Residue replacements in a minibinder against a lipocalin-like domain-containing protein

Target, a lipocalin-like domain-containing protein from Pseudomonadota: MKLTQTRRLGAAVALATTLLATAATAAEPSLAGTWTLAAADRLKPDGSRARDYGEHPKGRLIIDAQGRYSLQIFNGERLRVASGDKATATPEELASAVIGSSTHYGTVAVDPVAHVLVFRIVGASFANWEGAEQRRKYALTADSLSYQVPTPRPDGSVPISEWRREP

Starting binder, 75 residues: MSKKKRKRLKEKKDRARGYIDKAKDLGAEEKDIKKLEKRYKKFEKKLKNGDEDNIDKDIEDLLVDALPAMPQSSQ

Co-folded model of the target and the binder:
């Protein structure tokens, strides 16, 4: 006696229902919110970290409900322009300001299949980034967001950004 | 050279030391670091000896070259 046709369809439906229920209960927290920078580092191949934005980095990331973002990161040890006037800044002061700053805005979304953040940069302090799509491995909890470059740089280092949700 | 100028040049030298050390920490290529170290040692001798020939330009060029070139890759 063959029960195979009806039982196979029933089992397949039950497994699909179980998977959908599991997926529905495993939703991630929202990216939306205001985030304060905790770290802007590179992970070195030997397991240590180097700080890309000085010993006291400053930053804020704001993401709205539609995935529009605005990001700022500053080296806390940037030189001030001694004259108080950008037009008379020294070459070192200009270089410090440029290298020690990262700002950009655009859209960010989760790619749930690849498990990455996808940043689409519209405007940036470094104009070479404008129009770029940047993909990042990430970890997200209710109060923390970290993301890193998925492919190490030629020197083997991996840039990483760590953020804490503002209350 | 005056006390004030020597103090200012020493402050710049100490910043250049910090920049070179940070460039190493960030994984700058050894050949580039060796060039910076050589220029740093030469400047150190000029400052010690009071050799003022191009000394302001030499330290300013070193400071700009020693600042780490970080890829600003959307951090």
């Amino acid at each position: 006696m063959k029960l195979t046709q009806t039982r196979r369809l029933g089992a397949a439906v039950a497994l699909a229902t179980t998977l959908l229920a599991t997926a529905a209960t495993a939703a991630e927290p929202s990216l939306a919110g205001t985030w304060t920078l905790a770290a802007a580092d590179r992970l070195k191949p030997d397991g240590s970290r180097a700080r890309d934005y000085g010993e006291h980095p400053k930053g804020r990331l704001i993401i709205d409900a539609q995935g529009r973002y605005s990001l700022q990161i500053f080296n806390g040890e940037r030189l001030r322009v001694a004259s108080g006037d950008k037009a008379t800044a020294t070459p070192e002061e200009l270089a410090s300001a440029v290298i020690g700053s990262s700002t950009h805005y655009g859209t960010v979304a989760v790619d749930p299949v690849a498990h990455v953040l996808v940043f689409r940069i519209v405007g940036a302090s470094f104009a070479n980034w404008e129009g770029a799509e940047q993909r990042r491995k990430y970890a997200l909890t209710a109060d923390s967001l970290s993301y890193q470059v998925p492919t190490p740089r030629p020197d083997g280092s991996v840039p990483i950004s760590e953020w804490r949700r503002e209350p | 050279m005056s006390k004030k100028k020597r103090k200012r040049l020493k402050e710049k030298k100490d910043r250049a030391r910090g920049y070179i050390d940070k460039a190493k920490d960030l994984g700058a290529e050894e050949k580039d670091i060796k060039k910076l170290e050589k220029r740093y040692k030469k400047f150190e001798k000029k400052l010690k000896n009071g050799d003022e020939d191009n000394i302001d330009k030499d330290i300013e060029d070193l400071l700009v070259d020693a600042l780490p070139a970080m890829p600003q890759s959307s951090q």

The site comprised a target helix (P91, E92, A95, I99), a strand and loop stretch (R42, K44, A50 to Y53), and further strand residues including H104, R136 and P159 to S161. Binder helices 1 and 3 converged on target E92, helix 1 also reached target R42 and K44, and the C-terminal tail extended toward target H104 and P159.

All structures and binding changes were computed with a model that evaluates predicted interfaces, and none was measured. Each variant was built on the current lead, initially the starting binder, and compared with it. Residues belong to the binder unless marked as the target's.

1. E60Y was predicted to impair binding. In helix 3, E60 had hydrogen bonded to the backbone of target E92, despite their like charges. Tyrosine instead rested against target P91 and E92, while V64 and L67 lost contacts with that helix. The new packing apparently did not repay these losses.

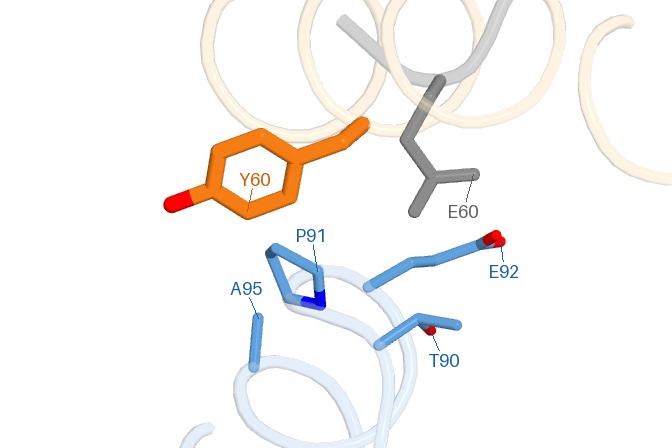
E60Y near target T90, P91, E92 and A95, with the old side chain gray, the new one orange and target residues blue. Only one of the repeated predictions is pictured each time, with dashes for its possible hydrogen bonds; some don't hold up in repeat predictions, and the text doesn't count them.

2. L26Q/Q75M left predicted binding about the same and was not retained. Q26 gained a hydrogen bond to the backbone of target R51 as K22 lost its own. M75 traded target P159 for A40, Y53, I160 and S161 and added backbone hydrogen bonds, yet the pair brought no net benefit.

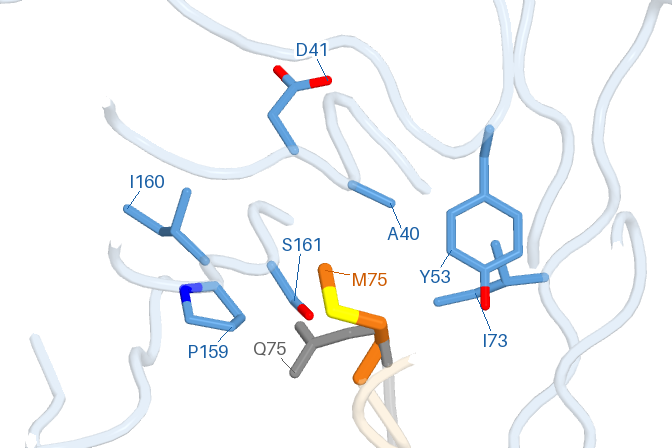
Q75M with target A40, Y53 and P159 to S161.

3. D25A/E60D/S74P underperformed in silico. A25 lost the salt bridge to target K44, and the shorter D60 made no lasting contact. P74 exchanged serine's side-chain hydrogen bonds for contact with target I121, W129 and Q134. The lost polar interactions may explain the decline, although no replacement was isolated.

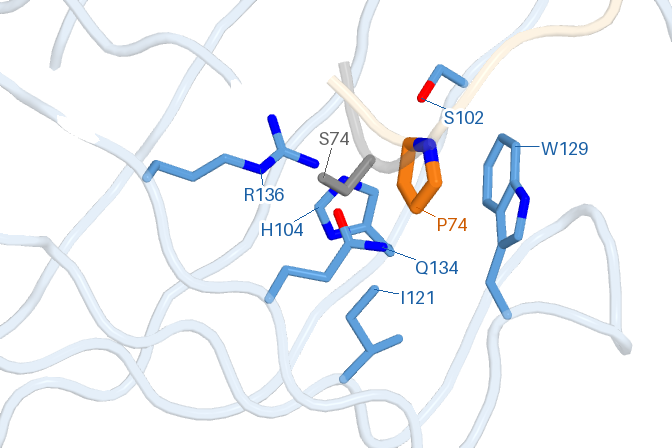
S74P with target H104, I121, W129, Q134 and R136.

4. M70I/S74P/Q75R was predicted to boost binding and became the current lead. Whereas Q75 had touched only target P159, R75 also lay against target A40, Y53 and I73, formed a salt bridge with target D52, and hydrogen bonded to target S161 and the D41 and I160 backbones. P74 met target W129, while I70 lost methionine's contacts. Arginine's reach and multiple donors made it the likeliest contributor, though it was not tested alone.

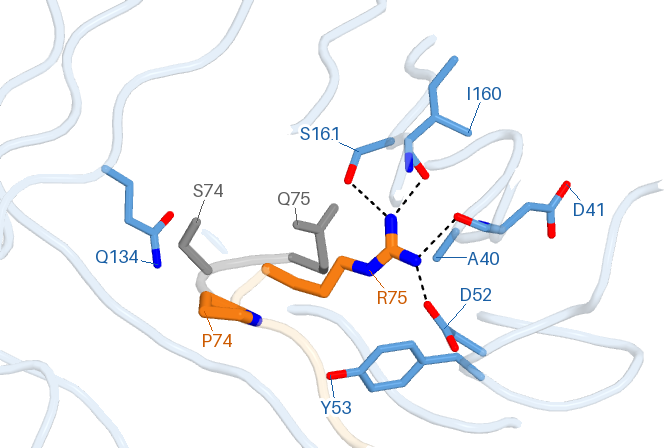
Q75R and S74P with target A40, D41, D52, Y53, Q134, I160 and S161.

5. With D25E/P68F the modelled interface improved, and both replacements were carried forward. E25 gave up the salt bridge to target K44 for a backbone hydrogen bond and contact with target A50. F68 spanned target A95 and I99, where proline had reached only I99. Fuller coverage of this nonpolar patch may have helped.

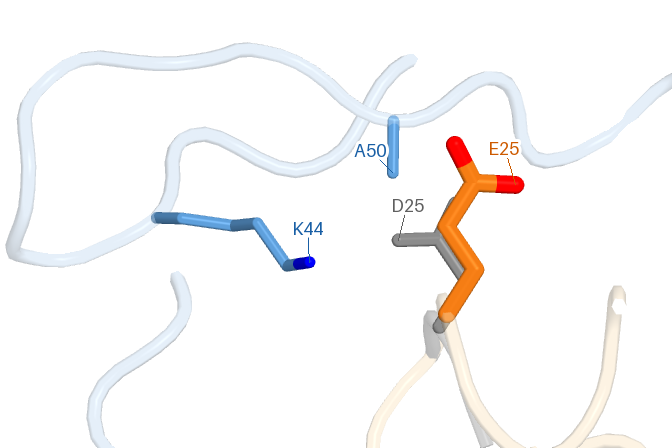
D25E beside target K44 and A50.

6. R15H/R75N was predicted to bind far worse. H15 reduced the salt bridge with target E92 to a hydrogen bond. N75 bonded only through its backbone, without arginine's packing or its pairing with target D52. Removing two charge pairs at once probably explained the large decline.

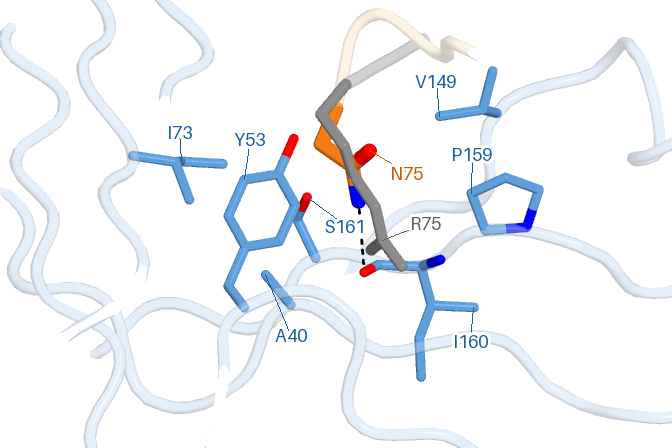
R75N with target A40, Y53, I73 and P159 to S161.

7. The modelled interface deteriorated sharply with R15M/L26F/L67V. M15 only grazed target E92, F26 lost target A50, and the smaller V67 lost target S96. The binder shifted, and Y19, K22 and E25 lost hydrogen bonds, suggesting that helix 1 was less well seated.

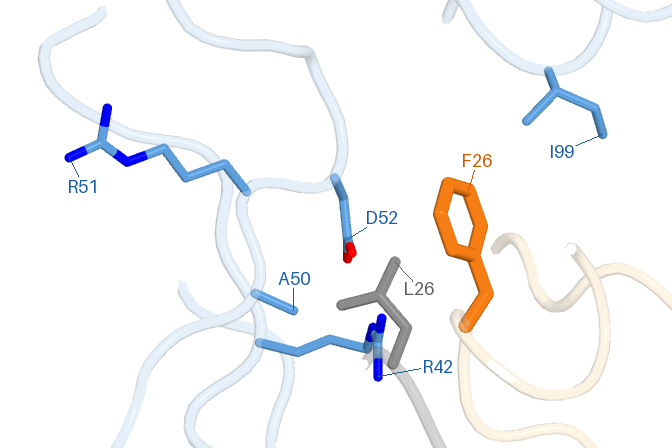
L26F with target R42, A50, R51, D52 and I99.

8. E60H/R75V underperformed severely in silico. The binder could not be placed reliably, so its new contacts were unknown. Valine cannot reproduce arginine's salt bridge or side-chain hydrogen bonds, but the loss of E60 may also have mattered.

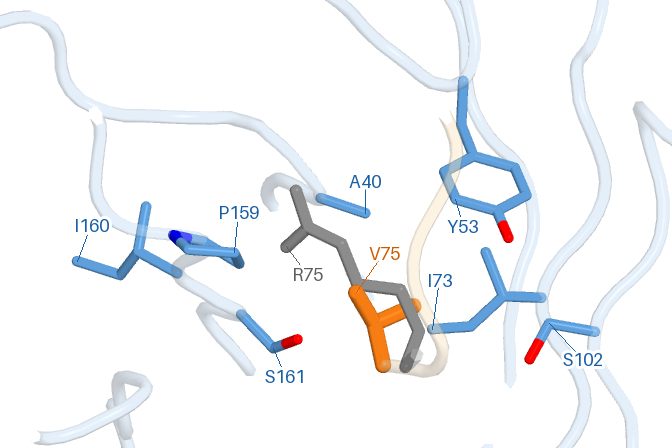
R75V with target A40, Y53, I73 and P159 to S161.

9. G18D made no appreciable difference to predicted binding and was not kept. Neither glycine nor aspartate at this helix 1 position engaged the target consistently.

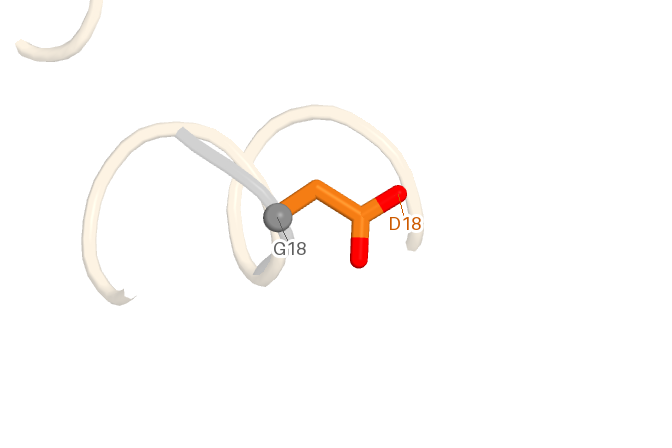
G18D, with no target residue near enough to be drawn.

10. R15D was predicted to diminish binding greatly. The salt bridge to target E92 gave way to two neighbouring negative charges. As a single replacement, this was the clearest evidence that charge at position 15 mattered, although it combined lost attraction with likely repulsion.

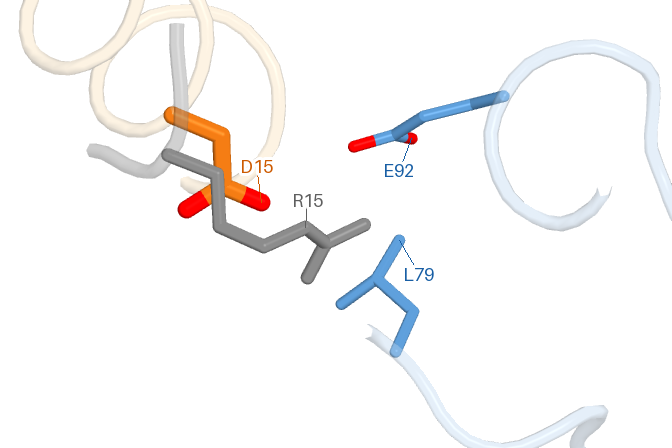
R15D beside target L79 and E92.

11. K22W/F68L/P74M performed on a par with the current lead in silico and was set aside. W22 kept the hydrogen bond to the backbone of target R51, L68 held target I99 but not A95, and M74 preserved contact with target W129 and R136. These positions seemed to tolerate side chains that maintained their main contacts.

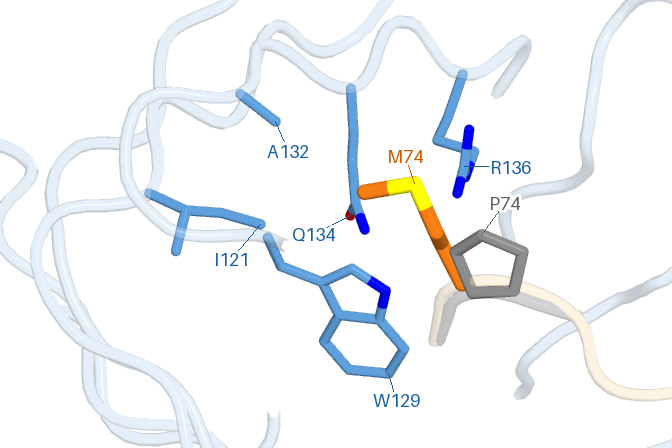
P74M with target I121, W129, Q134 and R136.

12. P71A/S73Y left predicted binding essentially unchanged, and the current lead stood. A71 retained the backbone hydrogen bond to target R42. Y73 kept serine's contact with target P159 and both touched and hydrogen bonded to target R42, while R75 lost a backbone bond to target H104. The added contacts gave no evident advantage.

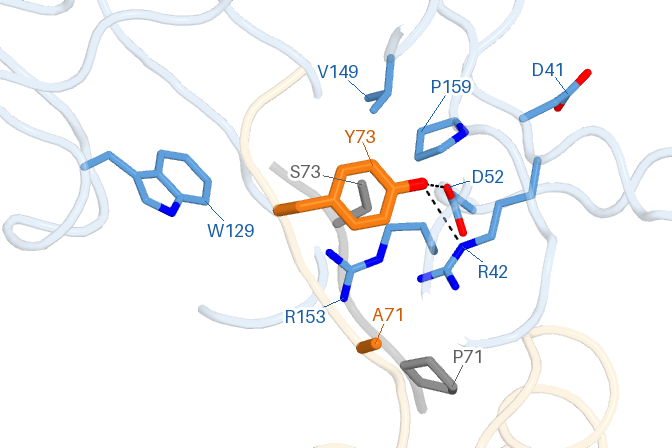
S73Y and P71A with target R42, W129, R153 and P159.

13. R15Y/L26A was predicted to impair binding severely. No dependable arrangement of the complex emerged. Tyrosine removed the charge that had paired with target E92, and alanine shortened the side chain that had rested on target R42 and A50. Either loss could have contributed.

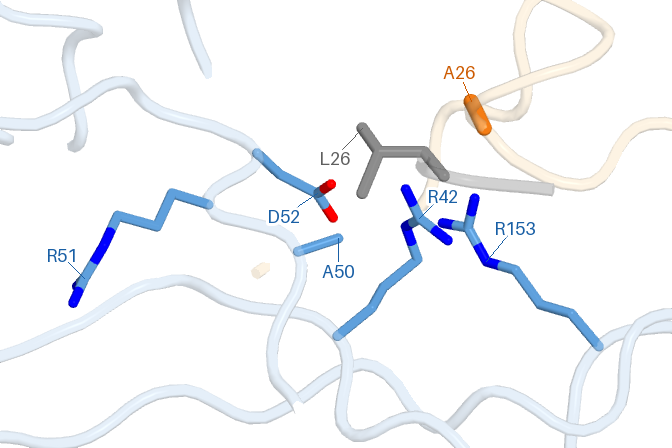
L26A with target R42, A50, R51, D52 and R153.

14. S73E outperformed the current lead in silico and replaced it. E73 still touched target P159 and added salt bridges to target R42 and R153. Nearby, F68 and I70 gained contacts with target V98 and I99, respectively, while P71 lost its backbone bond and R75 some packing. Since uncharged tyrosine had brought no gain in variant 12, charge complementarity was the probable cause.

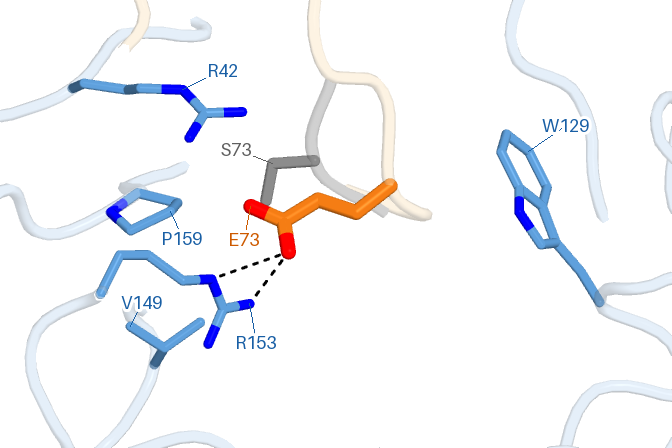
S73E with target R42, V149, R153 and P159.

15. R15Y/L26F/E60D was predicted to bind much worse. Y15 lay against target P91 and E92 without a salt bridge, F26 left target R42 and A50, and D60 disengaged. Y19 also lost target E92, so the group of polar contacts around that glutamate appeared to have come apart.

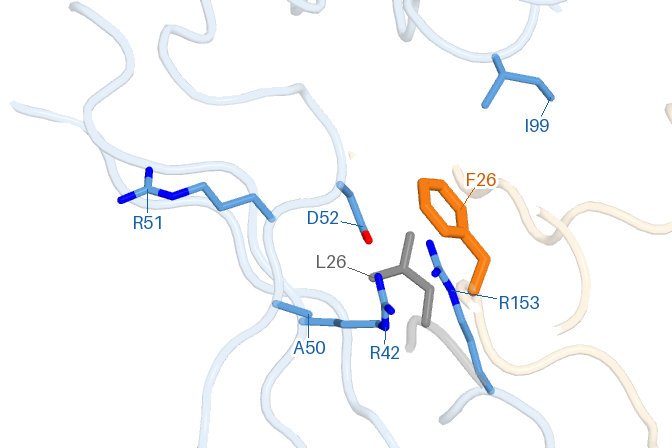
L26F with target R42, A50, D52 and R153.

16. With E60K/Q72D/E73Y the modelled interface deteriorated. K60 touched target P91 but formed no salt bridge with target E92 and lost the bond to its backbone. D72 lost hydrogen bonds to target Y53 and the I99 and S101 backbones. Y73 exchanged its salt bridges for broader packing, which apparently could not offset the polar losses.

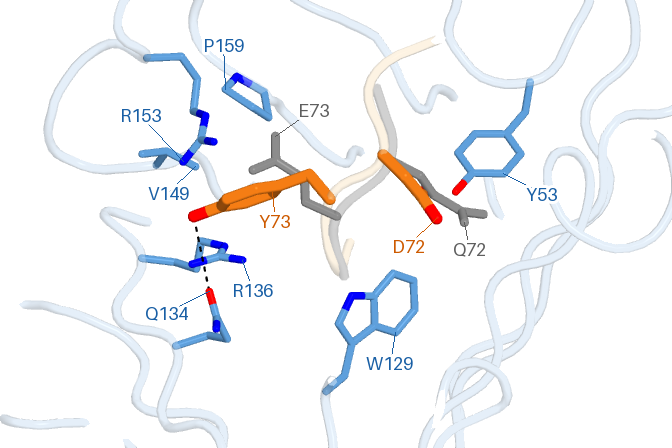
E73Y and Q72D with target Y53, W129, R136, V149, R153 and P159.

17. L26R/E60K/E73R underperformed by a wide margin in silico. R26 gained a salt bridge to target D52 but sat close to target R42, R73 faced target R153 with a like charge, and K60 scarcely reached target P91. Repulsion from the two target arginines, together with the lost E73 salt bridges, offered a plausible explanation.

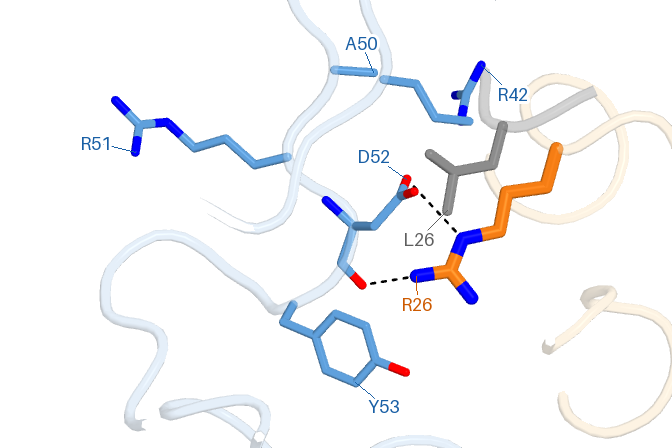
L26R with target R42 and A50 to Y53.

The best design was variant 14, which carried D25E/P68F/M70I/S73E/S74P/Q75R and was predicted to bind far better than the starting binder, with a confidently modelled interface.

Final sequence: MSKKKRKRLKEKKDRARGYIDKAKELGAEEKDIKKLEKRYKKFEKKLKNGDEDNIDKDIEDLLVDALFAIPQEPR

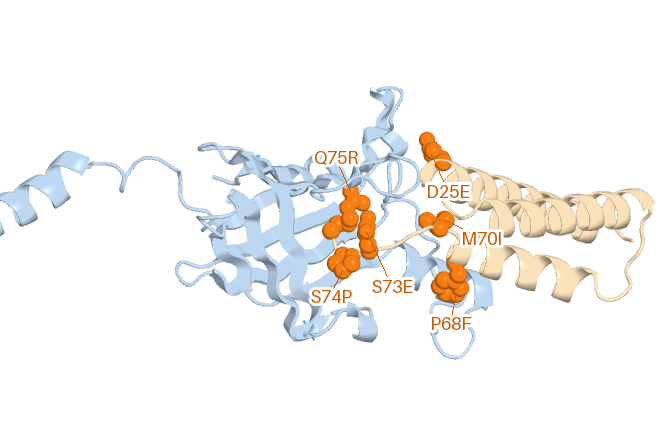
The final complex, with the target pale blue, the binder pale orange and side chains that differ from the start as orange spheres.

Overall, the predictions favored charges matched to their local partners: arginine at 15 for target E92, glutamate at 73 for target R42 and R153, and arginine at 75 for target D52 and nearby backbone groups. Single replacements supported the first two, whereas the case for R75 rested on combined ones. They also favored glutamate at 60, bonded to the backbone of target E92 despite the like charge.

Around these, the favored design covered the target helix with nonpolar L63, V64, L67, F68 and I70, set L26 against target R42 and A50, and kept hydrogen-bonding side chains at 19 and 72. Positions 18, 22, 68, 71 and 74 appeared to allow some variation. The predictions argued against removing R15 or R75, replacing E60, placing positive charge beside target R42 and R153 from positions 26 and 73, and trading well-placed polar contacts for aromatic bulk.